# Substitutions in a nanobody against a Stage 0 sporulation protein A homolog

The target is a Stage 0 sporulation protein A homolog from Thermoanaerobacteraceae: MSKILVVDDNKGICNLIEEIFRIDGHEVRSYTDISHFMEEIEDFVPDVGIFDLSMAKDMVKIINKVKRIHPNMKGIVMSADEPTEPLKNLPFIAKPFDILELKKLVYENLKQEMAV

The starting binder is a 125-residue nanobody: QVQLVETGGGLVQPGGSLRLSCTASGFELILAFSNWVRQAPGKGLEWLSGITGWLGTTYYADSVKGRFTISRDNAKNTLYLQMNSLQPDDTAVYFCAKSTIMVTSSGVVTPMDIWGQGTQVTVSS

Co-folded model of the target and the binder:
Amino acid sequence: MSKILVVDDNKGICNLIEEIFRIDGHEVRSYTDISHFMEEIEDFVPDVGIFDLSMAKDMVKIINKVKRIHPNMKGIVMSADEPTEPLKNLPFIAKPFDILELKKLVYENLKQEMAV
Amino acid sequence: QVQLVETGGGLVQPGGSLRLSCTASGFELILAFSNWVRQAPGKGLEWLSGITGWLGTTYYADSVKGRFTISRDNAKNTLYLQMNSLQPDDTAVYFCAKSTIMVTSSGVVTPMDIWGQGTQVTVSS
Repeated sequence: MSKILVVDDNKGICNLIEEIFRIDGHEVRSYTDISHFMEEIEDFVPDVGIFDLSMAKDMVKIINKVKRIHPNMKGIVMSADEPTEPLKNLPFIAKPFDILELKKLVYENLKQEMAV
Repeated sequence: QVQLVETGGGLVQPGGSLRLSCTASGFELILAFSNWVRQAPGKGLEWLSGITGWLGTTYYADSVKGRFTISRDNAKNTLYLQMNSLQPDDTAVYFCAKSTIMVTSSGVVTPMDIWGQGTQVTVSS
């Protein structure tokens, strides 16, 4: 089973994503507060990270820092608009989206890692 | 190929019982919010009951609470409505409907977007 990180300031969105993946037997940690997230991220090694780009103006810097701490993590961006540089090459899902689309995208990224 | 197909409608006497089935294909009920809705002759749509996919929490309209029971068999991907103590004013076309679970900028919403063809239930006095 895999470890999934969610960073979104909406608790309802975090709760939904936690339940959708925990039902499949994955370990999920979600954070609505960047400070609490940064306190814990070194002790949690995610396989996939799901980040709400609109959560902070400096979210690009935060995502890049997490990728340096955990270089094997696959990043996915949730955003109202398609991301621009430097996040342009990350998998992306536009709000509003069907939760099943996110589930498919996460598994596609887990599948790529497992195929190595 | 997302599809909902209702079965089990028919003619029943007042006070009788009937069980409706709704088989889903092209998606998993455990990942959706599923609903029963009816339309009586000359009336609008009336929501009756819903069940969450992952937790299985059930909800009922006051008009059917205590008489109707929603349930789900995940292995068969089938939604059920057990209807007891049926009366003539329960006569309607009964639909199952899938709500999409949508993540928006302001939170989670669950609009009903996929409907079955409906099954006729007639309670004859």

The site combines hydrophobic residues on the target's helices with a loop running from K95 to D98. The binder's third complementarity-determining region, CDR3, lies along this loop, and its I101 and V103 form backbone-to-backbone hydrogen bonds with target I99 and F97, respectively. From CDR2, W54 rests on target I20 and I23. Numbering is sequential along each chain and follows no antibody scheme.

Every structure and binding outcome here is computed, and none is measured. Each design is made from the best one so far, called the parent.

1. Versus the starting parent, I101Y is predicted to bind better. Like isoleucine, the tyrosine sits against target L16 and I99 and keeps the backbone bond to I99, while binder T104 loses contact with target P96. The larger ring may fill this hydrophobic spot more fully. I101Y is carried forward.

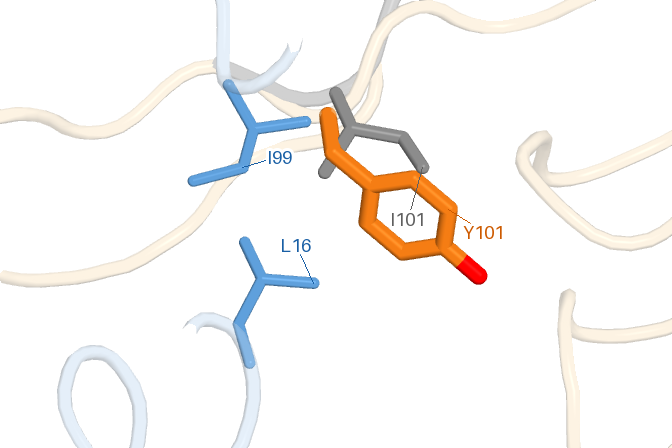
I101Y beside target L16 and I99, with the old side chain in gray, the new one in orange and target residues in blue. In every panel, a dashed line is a polar contact in that particular model; only those that persist from model to model count as bonds in the text.

2. Predicted binding with S106D holds about level. Serine at this CDR3 position only grazes target N10, whereas the aspartate variant makes a backbone hydrogen bond to it. Binder L55 also gains a backbone hydrogen bond to target E19. These additions bring no clear benefit, and the parent stays.

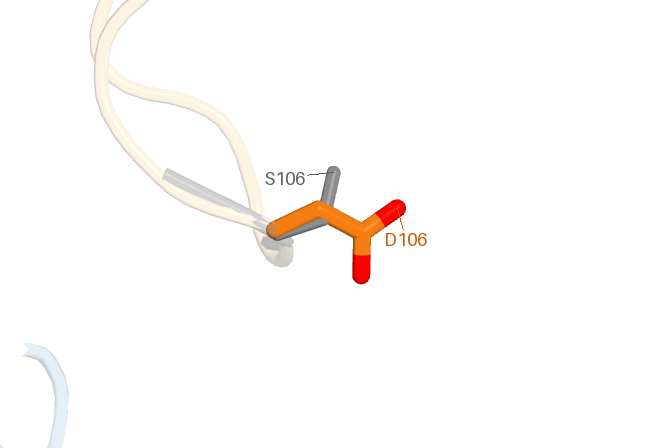
S106D, with no target residue close enough to be drawn.

3. With L55T+Y101H, modelled binding comes out far weaker than for the parent. In CDR2, threonine gives up leucine's faint contact with target E19. Histidine keeps the contacts with target L16 and I99, but its smaller, more polar ring may suit them poorly. Either substitution could be responsible.

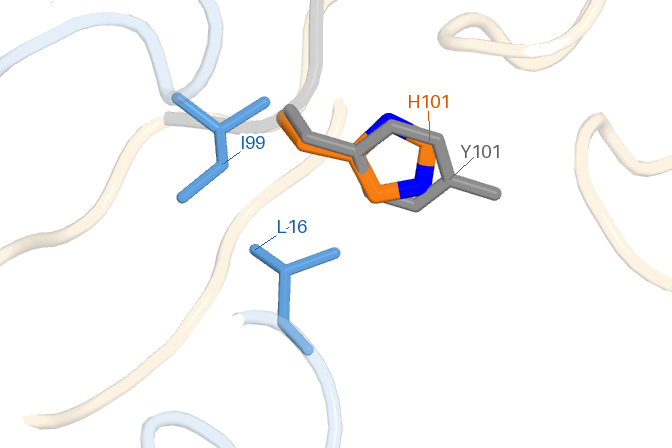
Y101H beside target L16 and I99.

4. T57N+Y101I makes the nanobody bind worse in the prediction. Neither threonine nor asparagine at CDR2 position 57 holds a steady contact with the target, and isoleucine retains tyrosine's partners, target L16 and I99. Undoing the substitution from design 1 is the likely cost, though T57N may contribute.

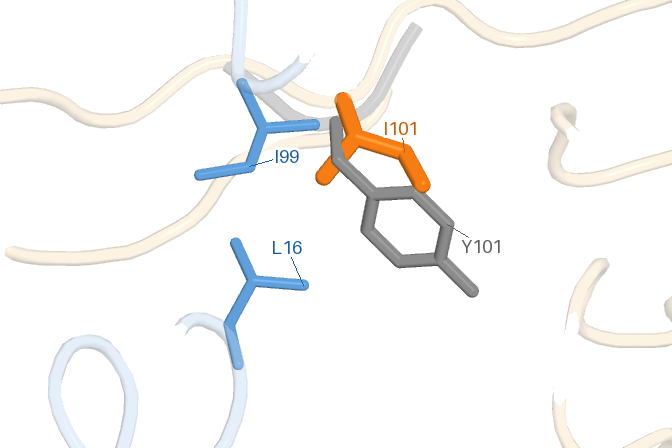
Y101I beside target L16 and I99.

5. Relative to the parent, S105W+S106L leaves the predicted association about the same. Binder S105 only skims target A80 and K95, while tryptophan lies against P96. Leucine, like serine, hardly reaches target N10. Binder V103 adds contacts with target K95 and I99, but the extra packing yields no clear gain, so the parent is kept.

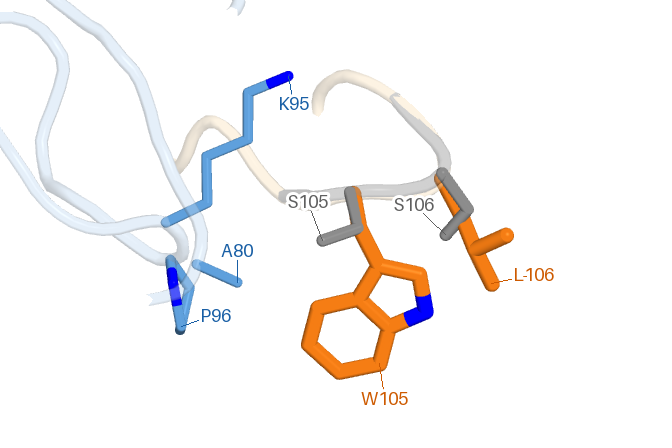
S105W+S106L with target A80, K95 and P96.

6. For Y101F+S106R, the prediction is reduced binding. Phenylalanine preserves the contacts with target L16 and I99, and position 106 goes from a faint touch to a backbone hydrogen bond with target N10. Tyrosine's hydroxyl may matter, or arginine may carry a cost of its own. The contacts do not settle which.

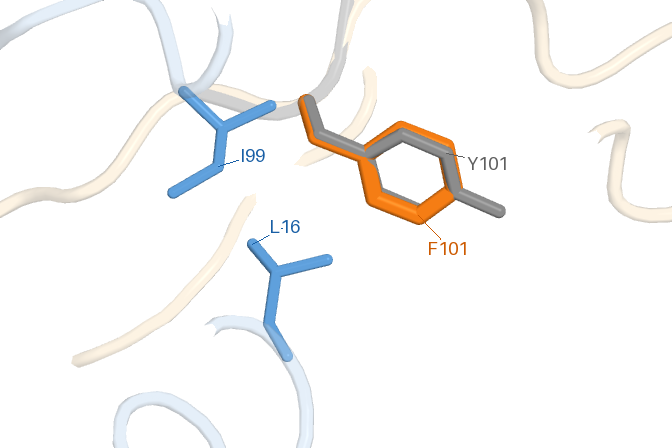
Y101F beside target L16 and I99.

7. Versus the parent, W54R+L55K is predicted to bind far worse. In the parent, W54 covers target I20 and I23 while L55 brushes E19. The variant cannot be placed reliably on the target, so its contacts are unknown. A charged arginine is plausibly a poor replacement for an aromatic ring on these isoleucines, though L55K may share the blame.

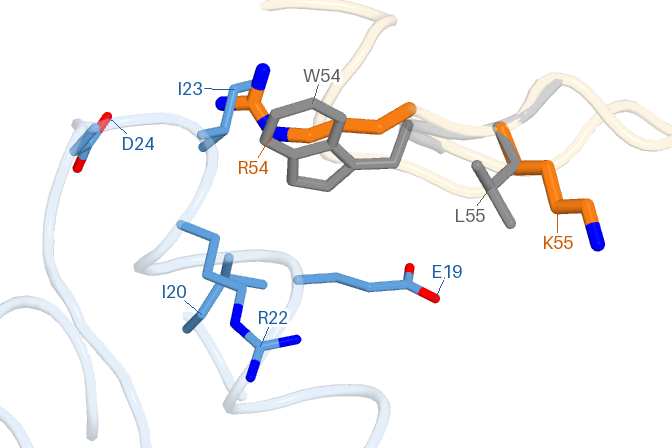
W54R+L55K laid onto the parent's pose, near target E19, I20, R22, I23 and D24.

8. Predicted binding with T57R+M102Y improves greatly. Where threonine has no steady partner, the long, positive arginine forms a salt bridge with target E19. In CDR3, tyrosine keeps methionine's contacts with target F97 and D98 but drops P96. The salt bridge is an appealing explanation, although neither substitution is tested alone. Both join Y101 in the new parent.

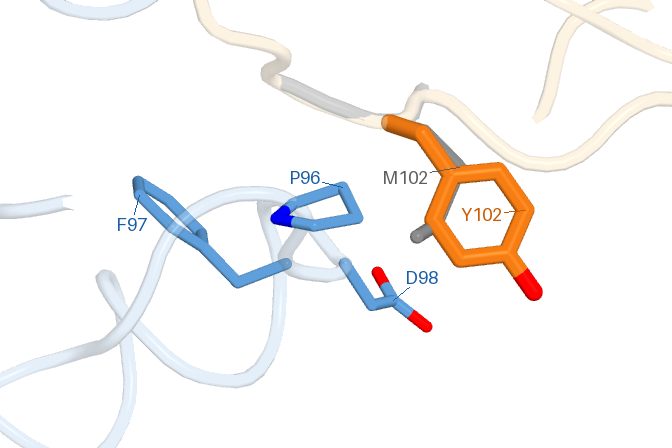
M102Y beside target P96, F97 and D98.

9. With L29F+W54L, computed binding comes out far weaker than for the parent. Position 29, in CDR1, has no lasting target contact either way. W54 in this parent touches target I20, I23 and L100, while leucine instead meets E19 through packing and a backbone hydrogen bond. Uncovering the hydrophobic patch probably hurts, though an effect of L29F cannot be excluded.

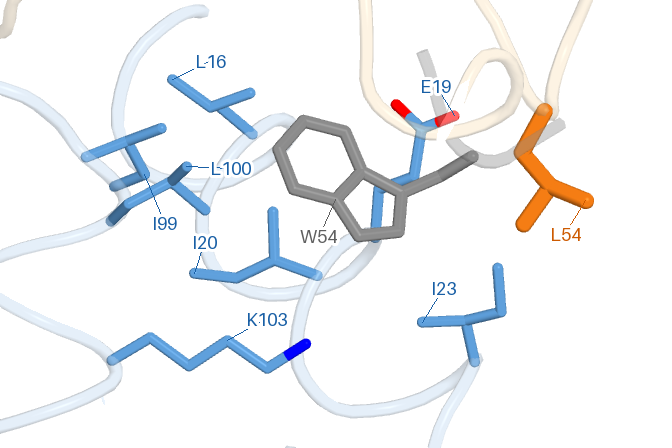
W54L among target residues including E19, I20, I23 and L100.

10. L55G+Y101I is expected to make the nanobody bind far worse. L55 now rests against target E19, which glycine scarcely reaches. Isoleucine keeps the contacts with target L16 and I99, while binder W54 trades target L100 for L16 and a hydrogen bond to E19. Both substitutions remove side-chain bulk, and either could loosen the fit.

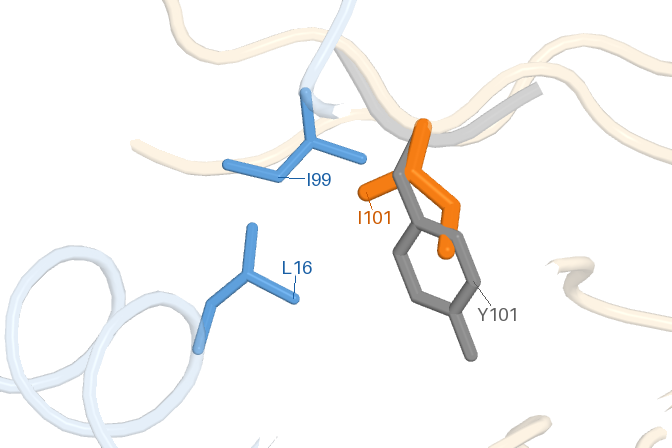
The Y101I substitution of this pair, with target L16 and I99.

11. Relative to the parent, Y101I alone greatly weakens the predicted association. Packing against target L16 and I99 persists, as does the backbone bond to I99, so the contact partners do not explain the loss. Together with design 1, this isolates a preference for tyrosine, perhaps because its broad ring fits the same neighbours better.

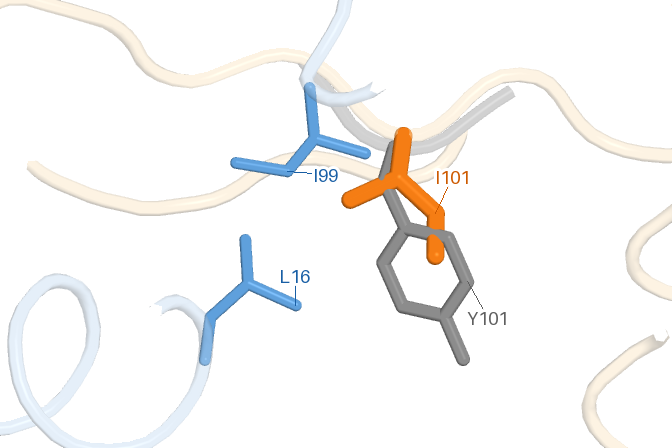
Y101I alone, with target L16 and I99.

12. For T100I+Y101I, the prediction is sharply reduced binding. Position 100 in CDR3 still leans on target D98, position 101 keeps its partners, and binder W54 exchanges target L100 for L16. Since Y101I already causes a large drop by itself, this says little about T100I.

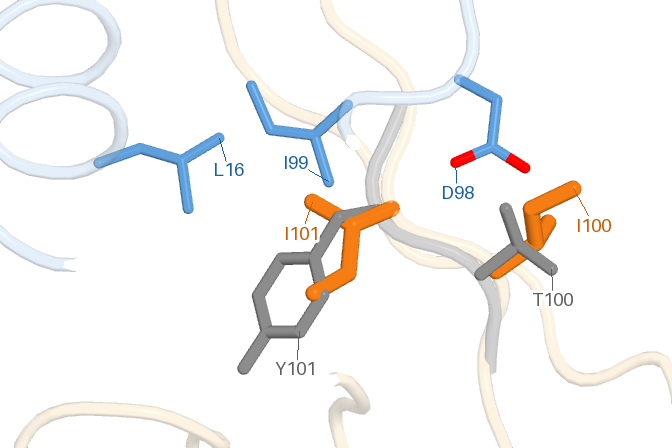
T100I+Y101I with target L16, D98 and I99.

13. Versus the parent, G107Y is predicted to bind far worse. This CDR3 glycine lightly touches target N10 and I13, and the tyrosine variant has no dependable docked arrangement. There may be no room for a ring, or the loop may need a backbone shape that glycine adopts more easily.

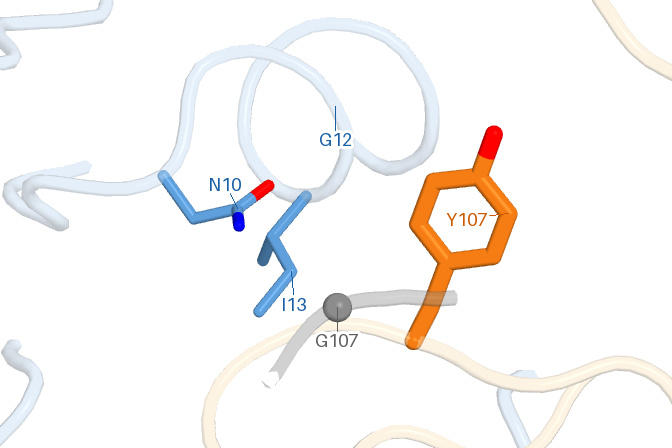
G107Y near target N10, G12 and I13.

14. Modelled binding with W54I worsens greatly. Isoleucine still contacts target I20 and I23 and adds E19, but loses L100. Hydrophobic character alone seems insufficient here: a short, branched side chain probably cannot cover the surface as tryptophan's wide, flat ring system does.

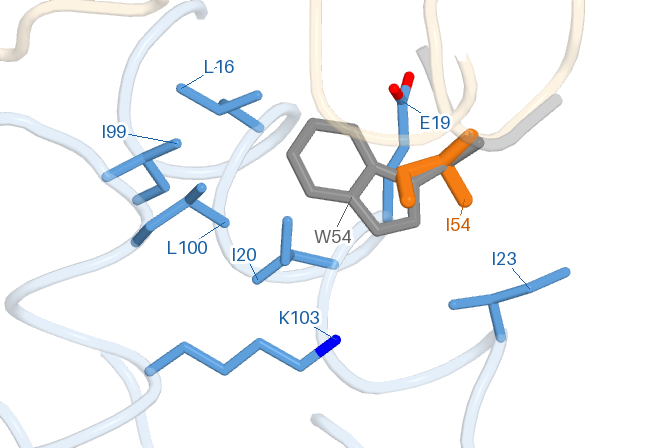
W54I among target residues including E19, I20, I23 and L100.

15. With V108K, predicted binding comes out far weaker than for the parent. Valine in CDR3 nestles against target I13 and L16, whereas the lysine variant yields no trustworthy pose. Forcing a long, charged side chain against these hydrophobic residues is the likely problem.

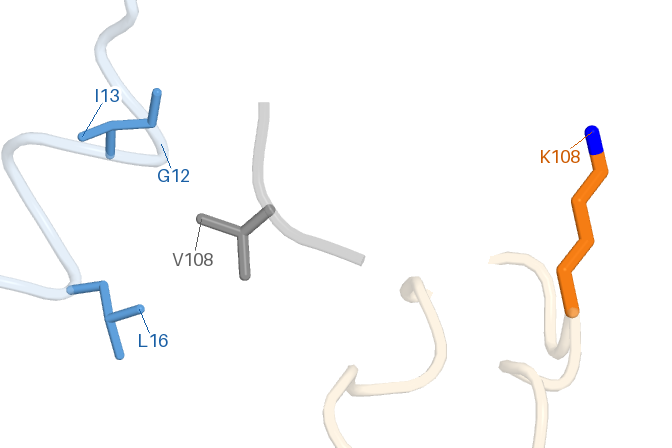
V108K laid onto the parent's pose, near target G12, I13 and L16.

16. I30Y+L31D makes the nanobody bind better in the prediction. Both positions are in CDR1. Tyrosine just reaches target I23, where isoleucine has no steady contact, and aspartate sits against target L100 as leucine does. Binder W54 loses its contact with L100. These small shifts do not clearly explain the gain or assign it to either substitution. Both are carried forward.

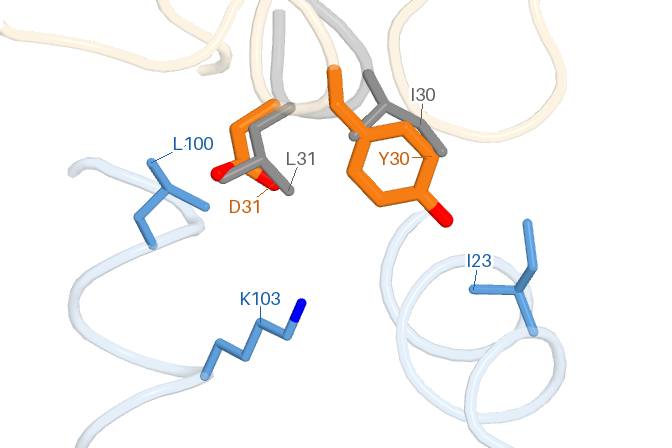
I30Y+L31D with target I23, L100 and K103.

17. Relative to this new parent, W54I greatly weakens the predicted association. Isoleucine keeps target I23 but loses I20, and binder L55 and R57 both let go of target E19. A new salt bridge from binder D31 to target K103 does not compensate. Tryptophan may therefore also help position its CDR2 neighbours in this parent.

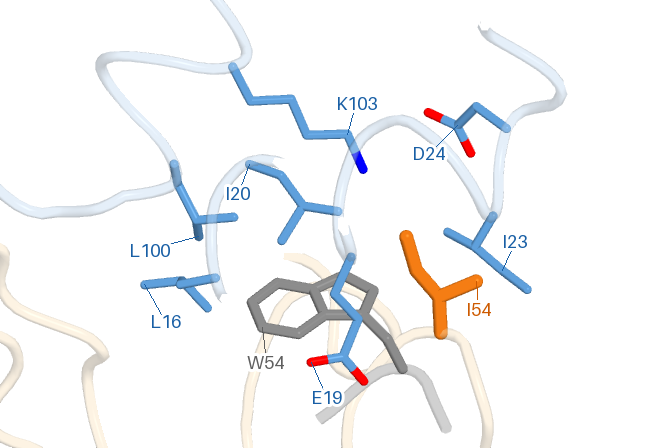
W54I among target residues including E19, I20, I23 and K103.

The best overall is design 16, which carries I30Y+L31D+T57R+I101Y+M102Y and is predicted to bind far better than the start: QVQLVETGGGLVQPGGSLRLSCTASGFELYDAFSNWVRQAPGKGLEWLSGITGWLGRTYYADSVKGRFTISRDNAKNTLYLQMNSLQPDDTAVYFCAKSTYYVTSSGVVTPMDIWGQGTQVTVSS

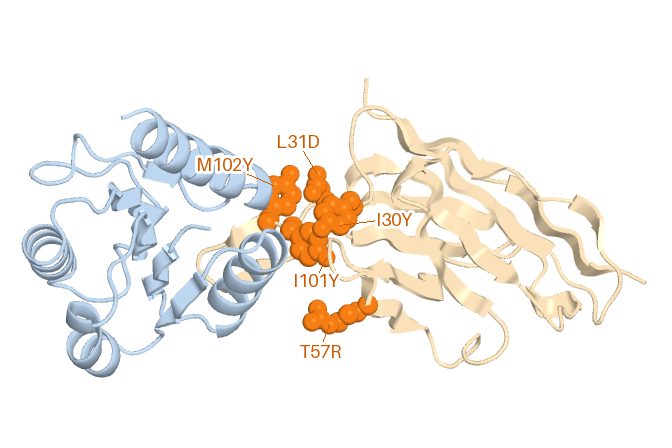
The final complex, with the target in pale blue, the binder in pale orange and side chains that differ from the start as orange spheres.

The predictions favor a binder that covers this target's hydrophobic helix residues while pairing its CDR3 backbone with target F97 and I99. The clearest side-chain preferences are large aromatics: tryptophan at binder position 54, over target I20 and I23, and tyrosine at 101, against target L16 and I99. Binder V103 and V108 supply compact hydrophobic packing around target I13, and T100 rests on target D98.

Around that core, the predictions favor binder R57, salt-bridged to target E19, together with Y102 against target F97 and D98. They also favor Y30 with D31 in CDR1. In both cases the evidence supports the pair and cannot separate its members. Binder L55, against target E19 and I23, is sensible to keep, although it is only ever replaced alongside another residue.

The substitutions to avoid, by these predictions, are a smaller side chain at binder position 54, isoleucine at 101, a bulky ring in place of G107 and lysine at 108. Histidine and phenylalanine at 101 are also suspect, though tested only in pairs. Positions 105 and 106 tolerate some variation, but added contacts there bring no clear predicted gain.